A glutamate flanked by arginines sat on one helix of the target, a bacterial VRR-NUC domain protein, forming a patch of mixed charge with leucines and alanines nearby. The binder was an antibody Fv. Every structure and binding change described here was computed by a model, and none was measured.

Target: MRHGPEIRERVIEAHLVMRVRAAGGVAYKFTSPARRSVPDRIVIFPRRIVFVEVKRPGGTLTLAQAREHERLRALGCDVRMIDSRVAIDRFIAEIKS

Starting antibody: VH: QVQLQESGPGLVKPSETLSLTCTVSGFSEDFLSSHWVRQAPGKGLEWLGVITLDGRTNYNTPFTSRLTISVDTSKNQFSLKLSSVTAADTAVYYCARQDVNYNYHWGQGTLVTVSS VL: EIVLTQSPDFQSVTPKEKVTITCRASQSVGNQLHWYQQKPDQSPKLLIKHAYDLASGIPSRFSGSGSGTDFTLTINSLEAEDAATYYCQQGYKNRWTFGQGTKLEIK

Computed backbone of the complex, before any changes:
Amino acid sequence: MRHGPEIRERVIEAHLVMRVRAAGGVAYKFTSPARRSVPDRIVIFPRRIVFVEVKRPGGTLTLAQAREHERLRALGCDVRMIDSRVAIDRFIAEIKS
Amino acid sequence: QVQLQESGPGLVKPSETLSLTCTVSGFSEDFLSSHWVRQAPGKGLEWLGVITLDGRTNYNTPFTSRLTISVDTSKNQFSLKLSSVTAADTAVYYCARQDVNYNYHWGQGTLVTVSS
Amino acid sequence: EIVLTQSPDFQSVTPKEKVTITCRASQSVGNQLHWYQQKPDQSPKLLIKHAYDLASGIPSRFSGSGSGTDFTLTINSLEAEDAATYYCQQGYKNRWTFGQGTKLEIK
């Protein structure tokens, strides 16, 4: 009897990139030279920009990440944390609707 | 697993100070803010104020002259004092804490009655 | 102060039907709008955070949408256990306000 494989953050992130691309968007890796805690990806669709932080299932934000997300949201940005393939599928369905 | 528990007197006389404590168990230091909310019988939710991890407070405008929120980090507690109470302050009082994932953890609430 | 106005105040709905509850903010709150469910004699329970994000353990029949000033909570295929009062709450700049609540009853 094998335990199922532990789902790593990279697996979730790869699924996000694939699903975004299949839905007609792009999911660029996002970095800021001066800020380490920015979200992992900037997801772009026509007329829509969403910052996405990817975590493994049950993963948590660091305090630094949570504060940076709060700062971005206060500027009006759509910022999300996604930690499962199911959450990705819901996100894509929301974008298409 | 985070648990919050309100404690304090259930009955307070008019003009006196309502004092409540929220004891938090199961929390790490990874939280953003701690809040007090109340709900008068049959009414909606009313935010009273917040204390953030860095000790800054922000109070709902009607309460700025009467409300103090404080922390005791050694006991993992945060507290509410509301001075000069009237019957209008009768409500269920909830404490709540926001963690870094923006989940909100609520106490079960405690009824405080203001009556002579 | 940011005022949240919910609509409707009350709704009686047949099981399995779709329910839509709206929340309008008096000024933009970005996506810092959250939805709660409260049953009698219970604490508020977080349903949706940041307009879209389904909270842990919440059934997928709940969803949220909107940004800025206009927000919607949707319950697809209402269940009997969904009878409750629903509140929107904004948290812009660490100041909370709640909508007045929407009471949802089952026919």

Numbering runs sequentially along each chain. Each mutant was built on and compared with the working design, the best so far, and its replacements were carried forward only if it improved on that design.

## Mutant 1

Changing light-chain tyrosine 52 to isoleucine and leucine 54 to valine was predicted to weaken binding. Neither the starting antibody nor this CDR-L2 mutant could be placed reliably on the target, so no contacts explained the decline.

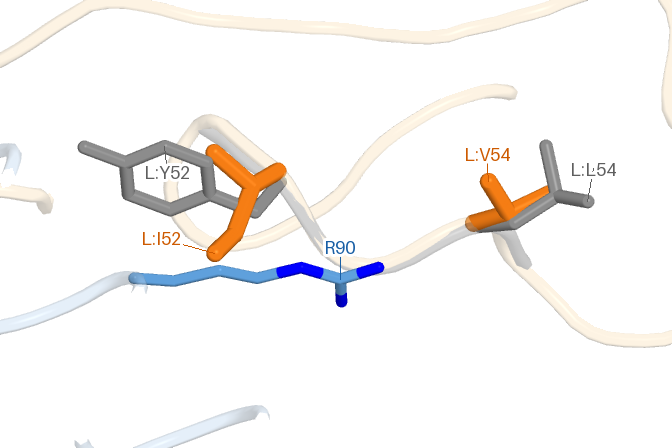
Light-chain tyrosine 52 to isoleucine and leucine 54 to valine with target Arg90, showing old side chains in gray, new in orange and target residues in blue. Only one of the repeated predictions is pictured each time, with dashes for its possible hydrogen bonds; the text counts only contacts that most of the models share.

## Mutant 2

Replacements of heavy-chain aspartate 54 to leucine and light-chain glycine 30 to leucine seemed to help modelled binding, and were kept. A credible complex now emerged. Heavy-chain Leu54 in CDR-H2 lay against target Arg67, Glu70 and Arg71, with a backbone hydrogen bond to the glutamate, while light-chain Leu30 in CDR-L1 met target Asp78. Charged side chains have hydrocarbon stems, which may have offered the leucines a suitable surface.

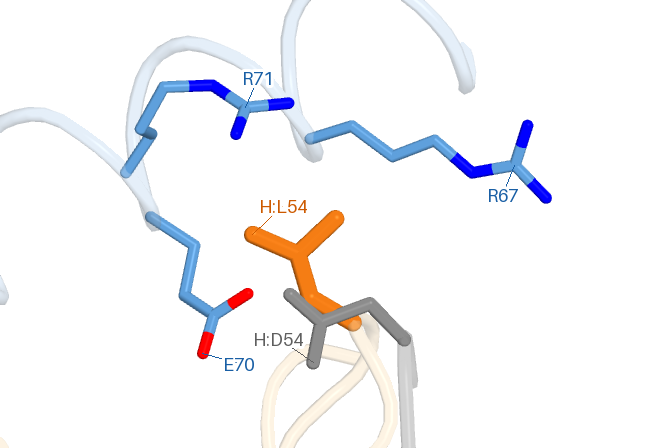
Heavy-chain aspartate 54 to leucine, with target Arg67, Glu70 and Arg71.

## Mutant 3

With heavy-chain glutamate 29 to leucine and phenylalanine 31 to aspartate, predicted engagement improved, and both stayed. Neither original CDR-H1 residue had held a contact, and afterward only heavy-chain Asp31 grazed target Leu63. The benefit may have been indirect, since heavy-chain Ser33 gained hydrogen bonding to target Glu70.

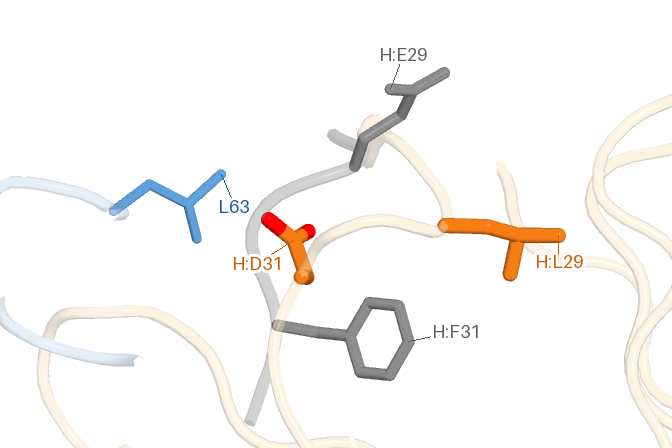
Heavy-chain phenylalanine 31 to aspartate and glutamate 29 to leucine, with target Leu63.

## Mutant 4

Computed affinity after heavy-chain aspartate 30 to serine, serine 34 to leucine and asparagine 58 to tyrosine stood above that of the working design, which this mutant replaced. Heavy-chain position 30 traded a salt bridge with target Arg67 for a backbone hydrogen bond, position 34 stayed out of contact, and position 58 now brushed target Ala74.

Heavy-chain Thr52 settled against target Glu70, and heavy-chain Leu53 gained packing with target Ala66 and a backbone hydrogen bond to target Arg67. This closer seating of CDR-H2 perhaps outweighed contacts lost by heavy-chain Leu32, Ser33 and Val100.

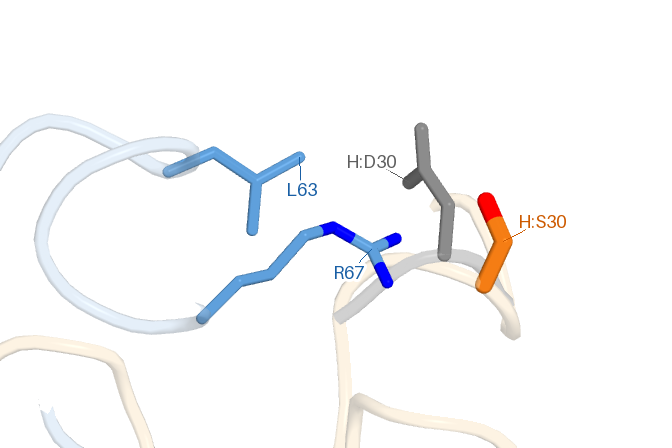
Heavy-chain aspartate 30 to serine, with target Leu63 and Arg67.

## Mutant 5

Changing heavy-chain glutamine 98 to tyrosine and valine 100 to tryptophan, plus light-chain tyrosine 92 to threonine, was expected to make binding much weaker. Heavy-chain Val100 had rested on target Ala66 and light-chain Tyr92 on target Gly76, but the mutant had no dependable placement. Crowding by aromatic rings in CDR-H3 was one possible cause.

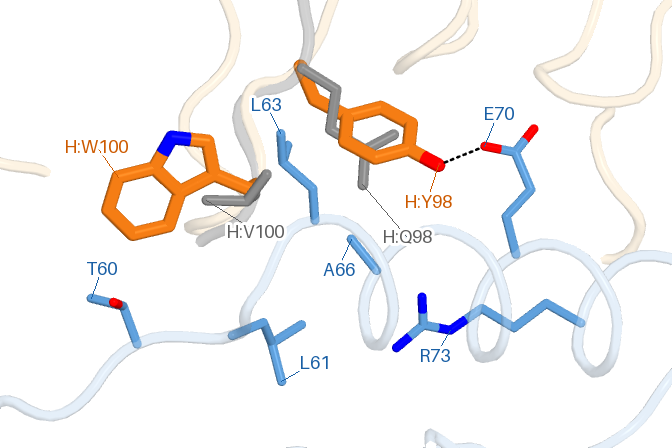
Heavy-chain valine 100 to tryptophan and glutamine 98 to tyrosine, with target Leu63, Ala66 and Glu70.

## Mutant 6

Heavy-chain aspartate 31 to tyrosine, with light-chain leucine 30 to glycine and lysine 93 to methionine, seemed to hurt modelled binding badly. The methionine preserved contact with target Gly76, but the tyrosine left target Leu63 and the glycine, lacking a side chain, left target Asp78. Backbone hydrogen bonds from heavy-chain Ser30 and Leu53 to target Arg67 also vanished, and gains elsewhere apparently did not compensate.

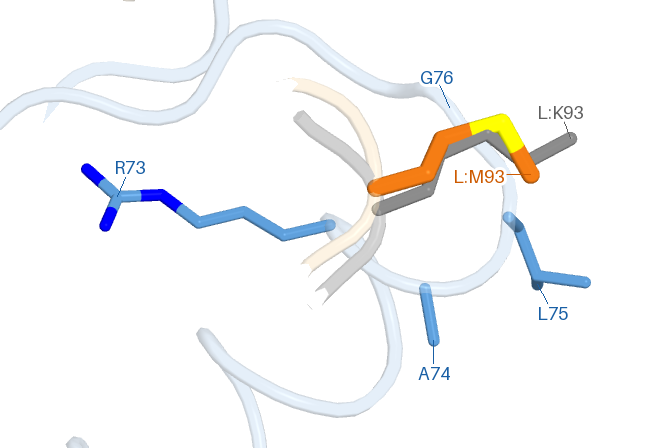
Light-chain lysine 93 to methionine, with target Ala74, Leu75 and Gly76.

## Mutant 7

With heavy-chain arginine 56 to serine and tyrosine 58 to asparagine, plus light-chain tyrosine 92 to asparagine, predicted engagement fell sharply. A positive charge near target Arg71 was removed, but so were the rings that had touched target Ala74 and Gly76. The resulting complex was too uncertain to interpret.

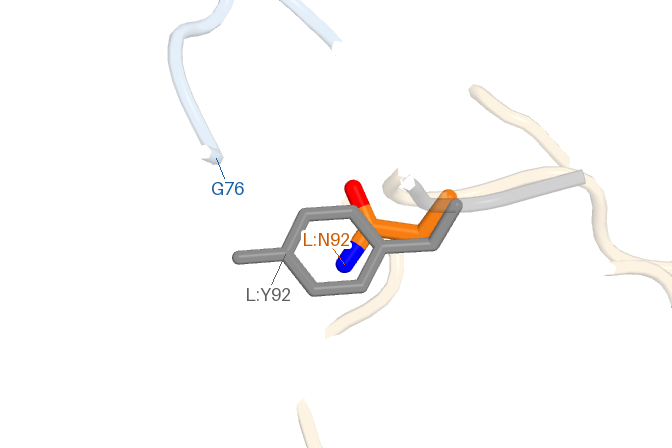
Light-chain tyrosine 92 to asparagine, with target Gly76.

## Mutant 8

Computed affinity after heavy-chain leucine 54 to asparagine, with light-chain tyrosine 52 to leucine and asparagine 94 to aspartate, stood far below the working design's. Heavy-chain Asn54 lost the leucine's hold on the target helix. Light-chain Tyr52 had leaned on target Arg90 and hydrogen-bonded to target Glu94, whereas leucine, with no hydroxyl, merely skimmed the arginine. Light-chain Asp94 brought a probably repulsive charge near target Glu70.

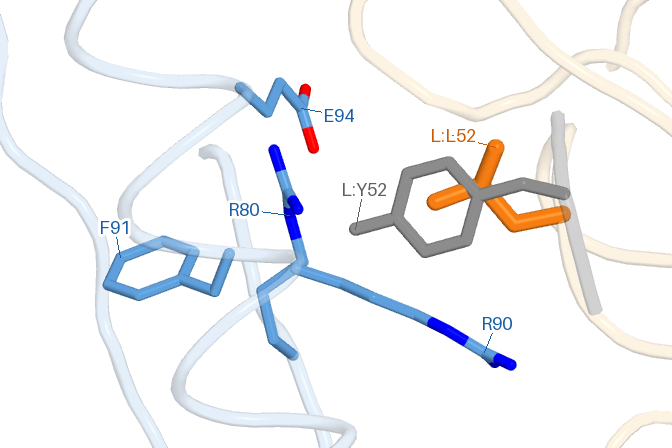
Light-chain tyrosine 52 to leucine, with target Arg90 and Glu94.

## Mutant 9

Changing heavy-chain arginine 56 to tyrosine and asparagine 101 to tyrosine, plus light-chain glutamine 32 to tryptophan, was predicted to weaken binding greatly. Heavy-chain Tyr56 found no partner, and heavy-chain position 101 stayed against target Thr60. The tryptophan pressed more firmly on target Arg73, but heavy-chain Tyr102 lost that arginine, and heavy-chain Leu53 its bond to target Arg67. The added bulk may have displaced existing contacts.

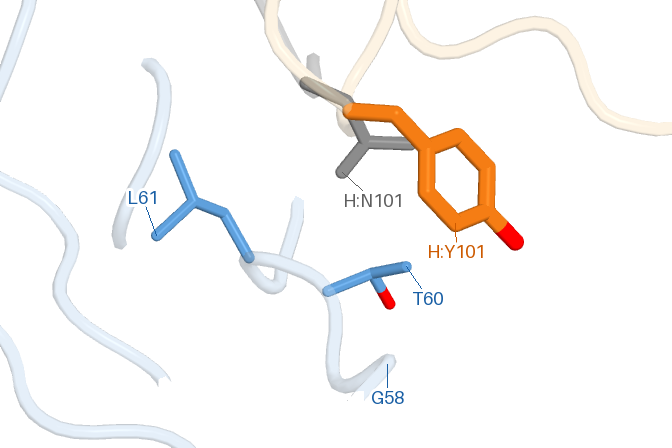
Heavy-chain asparagine 101 to tyrosine, with target Gly58, Thr60 and Leu61.

## Mutant 10

Heavy-chain leucine 53 to tyrosine, with light-chain tyrosine 52 to methionine and tyrosine 92 to alanine, seemed to damage modelled binding severely. Heavy-chain Tyr53 lay on target Arg67 instead of Ala66 and Glu70, and its CDR-H2 neighbours lost packing, although heavy-chain Leu32 gained some. The methionine gave up the hydrogen bond to target Glu94, and the alanine no longer reached target Gly76.

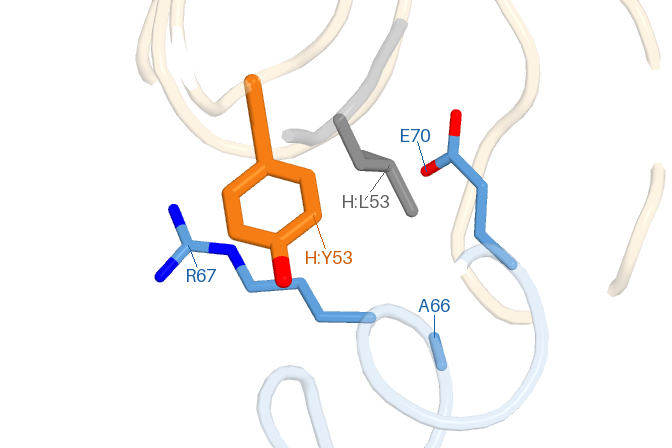
Heavy-chain leucine 53 to tyrosine, with target Ala66, Arg67 and Glu70.

## Mutant 11

With heavy-chain asparagine 101 to leucine and light-chain glutamine 32 to aspartate, predicted engagement was reduced. The leucine remained on target Thr60, but the aspartate lost the glutamine's faint contact with target Arg73 and formed no salt bridge. Heavy-chain Asp31 also parted from target Leu63, and heavy-chain Leu53 lost its bond to target Arg67.

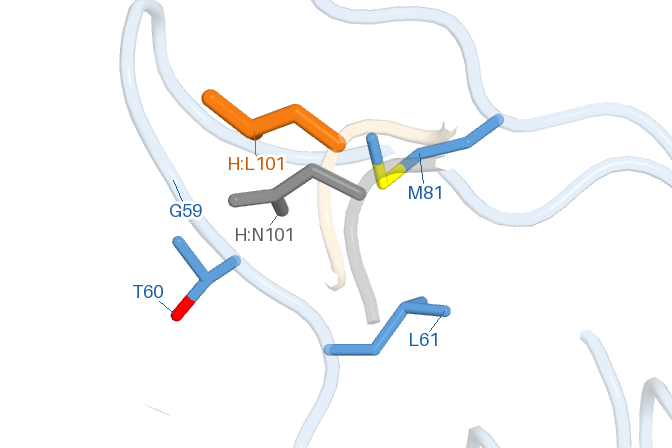
Heavy-chain asparagine 101 to leucine, with target Thr60, Leu61 and Met81.

## Mutant 12

Computed affinity after heavy-chain leucine 53 to asparagine and leucine 54 to lysine, plus light-chain lysine 93 to tyrosine, dropped far below the working design's. Where the leucines had covered the helix, the asparagine only grazed target Arg67 and Glu70, and the lysine held no contact, perhaps repelled by the target's arginines. The tyrosine added target Leu75 to the existing Gly76 contact, apparently too little to compensate.

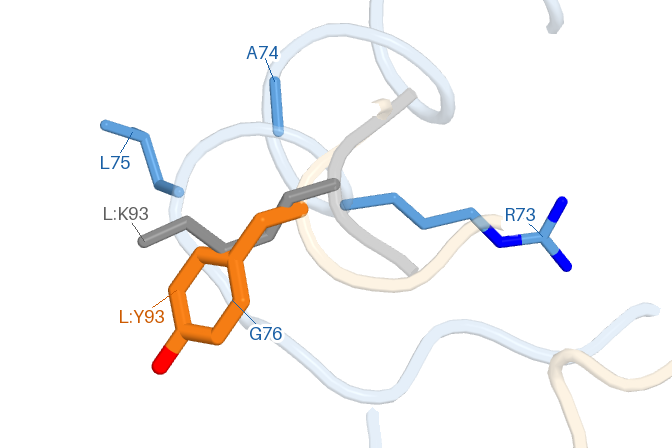
Light-chain lysine 93 to tyrosine, with target Leu75 and Gly76.

## Mutant 13

Changing light-chain leucine 30 to arginine and asparagine 31 to aspartate was expected to make binding far weaker. The old residues had rested against target Asp78 and Arg80, and the new ones formed salt bridges with them. However, the new arginine also approached target Arg48, and the new aspartate target Glu94. The antibody shifted and lost CDR-H2 contacts, suggesting that a charge must suit its partner's neighbours too.

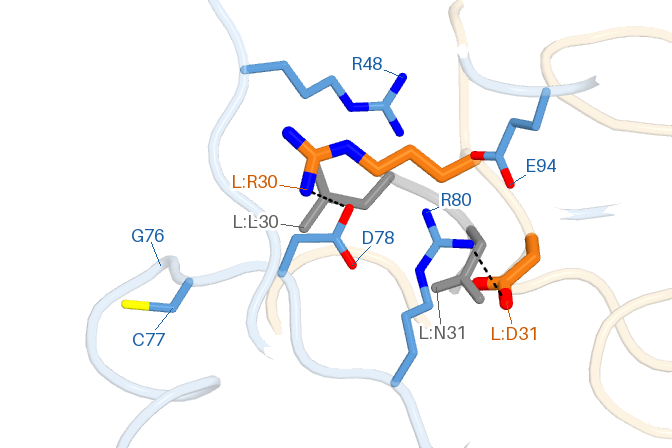
Light-chain leucine 30 to arginine and asparagine 31 to aspartate, with target Arg48, Asp78, Arg80 and Glu94.

## Mutant 14

Heavy-chain asparagine 101 to leucine, with light-chain tyrosine 92 to leucine and asparagine 94 to histidine, seemed to hurt modelled binding greatly. Light-chain Leu92 retained target Gly76, and the histidine turned glancing contacts into packing against target Arg73 and Ala74 and a hydrogen bond to the target Glu70 backbone. But the antibody moved, taking heavy-chain position 101 off target Thr60 and breaking heavy-chain contacts with target Leu63, Ala66 and Arg67.

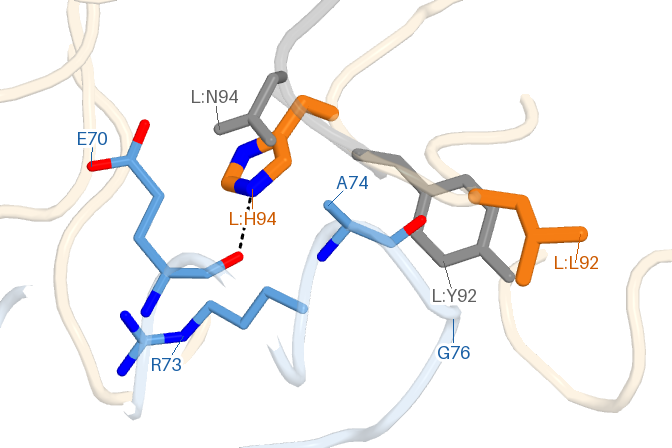
Light-chain asparagine 94 to histidine and tyrosine 92 to leucine, with target Glu70, Arg73, Ala74 and Gly76.

## Mutant 15

With heavy-chain arginine 56 to serine and tyrosine 58 to phenylalanine, predicted engagement declined. The like-charge pairing with target Arg71 disappeared, as did the slight touch on target Ala74. Heavy-chain Thr52 and Leu53 lost contacts with the helix, so the original pair may have supported the shape of CDR-H2.

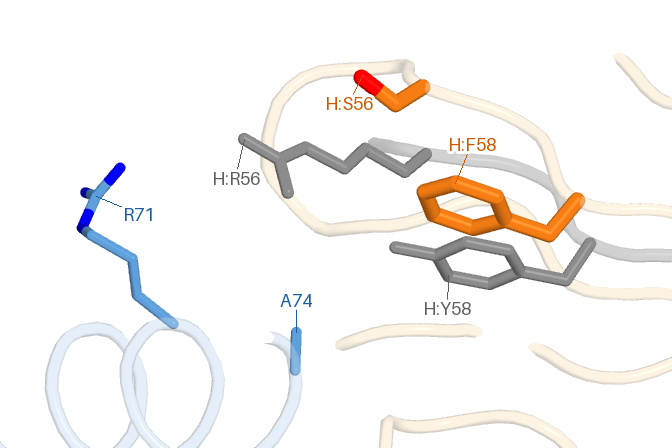
Heavy-chain arginine 56 to serine and tyrosine 58 to phenylalanine, with target Arg71 and Ala74.

## Mutant 16

Computed affinity after heavy-chain leucine 53 to threonine and light-chain leucine 30 to phenylalanine stood below the working design's. The threonine hydrogen-bonded to target Glu70, and the phenylalanine reached target Cys77 as well as Asp78. Yet heavy-chain position 53 left target Ala66, and heavy-chain Leu54 came off target Arg67 and Arg71, packing that was perhaps worth more.

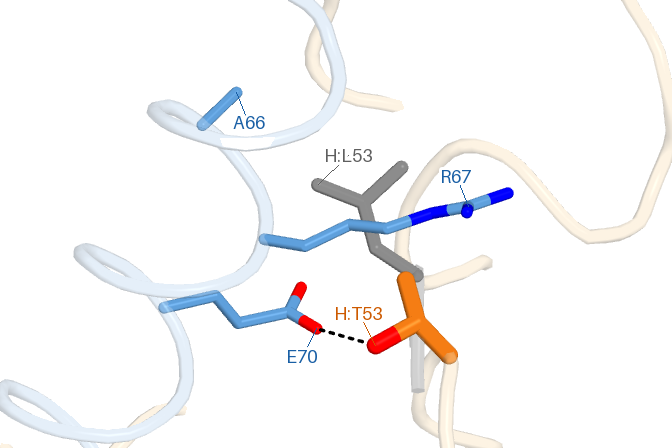
Heavy-chain leucine 53 to threonine, with target Ala66, Arg67 and Glu70.

## Mutant 17

Changing heavy-chain threonine 57 to isoleucine and tyrosine 102 to serine, plus light-chain tryptophan 96 to tyrosine, was predicted to tighten binding, and all were kept. None of the new residues held a lasting contact, although heavy-chain Tyr102 had lain against target Leu61 and Arg73 and hydrogen-bonded to target His69.

The smaller serine may have let CDR-H3 settle, since heavy-chain Val100 reached target Leu63 as heavy-chain Asp31 left it, and heavy-chain Asn101 hydrogen-bonded to the target Leu61 backbone. Heavy-chain Leu54 also regained its backbone bond to target Glu70. No single replacement could be credited.

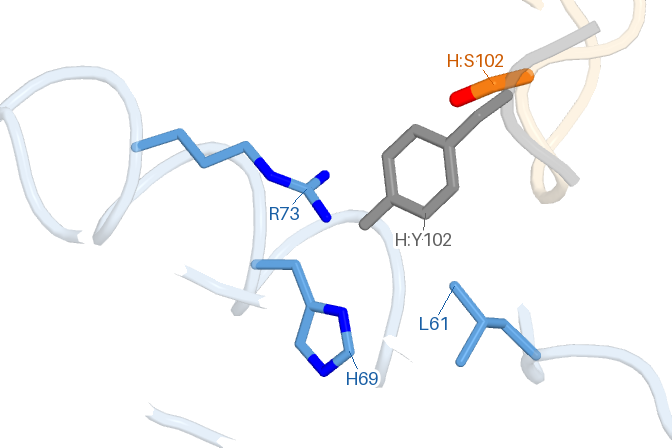
Heavy-chain tyrosine 102 to serine, with target Leu61, His69 and Arg73.

## What the predictions favored

The best design was mutant 17, which also carried the replacements of mutants 2, 3 and 4. It was predicted to bind far better than the starting antibody, through a confidently modelled interface.

Final antibody: VH: QVQLQESGPGLVKPSETLSLTCTVSGFSLSDLSLHWVRQAPGKGLEWLGVITLLGRIYYNTPFTSRLTISVDTSKNQFSLKLSSVTAADTAVYYCARQDVNSNYHWGQGTLVTVSS VL: EIVLTQSPDFQSVTPKEKVTITCRASQSVLNQLHWYQQKPDQSPKLLIKHAYDLASGIPSRFSGSGSGTDFTLTINSLEAEDAATYYCQQGYKNRYTFGQGTKLEIK

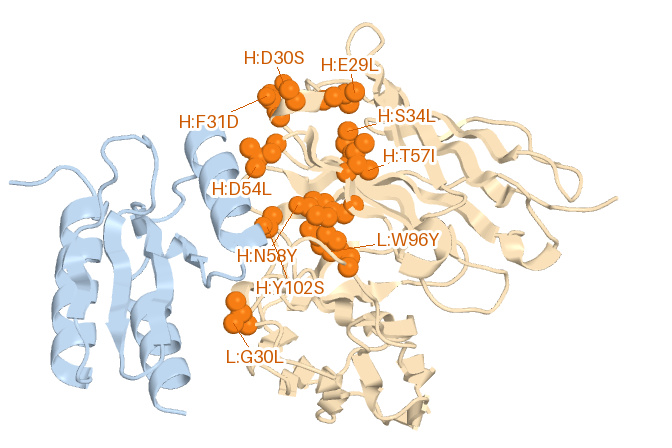
The final complex, with the target in pale blue, the antibody in pale orange and side chains that differ from the start as orange spheres.

Because replacements came in groups, preferences at single positions remained inferences. The predictions favored leucines at heavy-chain positions 53 and 54, covering target Ala66, Arg67, Glu70 and Arg71 while the backbone supplied hydrogen bonds. Compact polar residues, heavy-chain Ser30, Thr52 and Asn101, bonded to target Arg67, Glu70 and Leu61 respectively, and the modestly sized, hydrophobic heavy-chain Val100 fitted target Leu63 and Ala66.

They also favored uncharged light-chain Leu30 and Asn31 against target Asp78 and Arg80, the ring and hydroxyl of light-chain Tyr52 at target Arg90 and Glu94, and light-chain Tyr92 and Lys93 over target Gly76. They argued against polar replacements for the CDR-H2 leucines, extra aromatic bulk in CDR-H3, new charges beside like charges, and local gains that unseated CDR-H2 from the helix around target Glu70.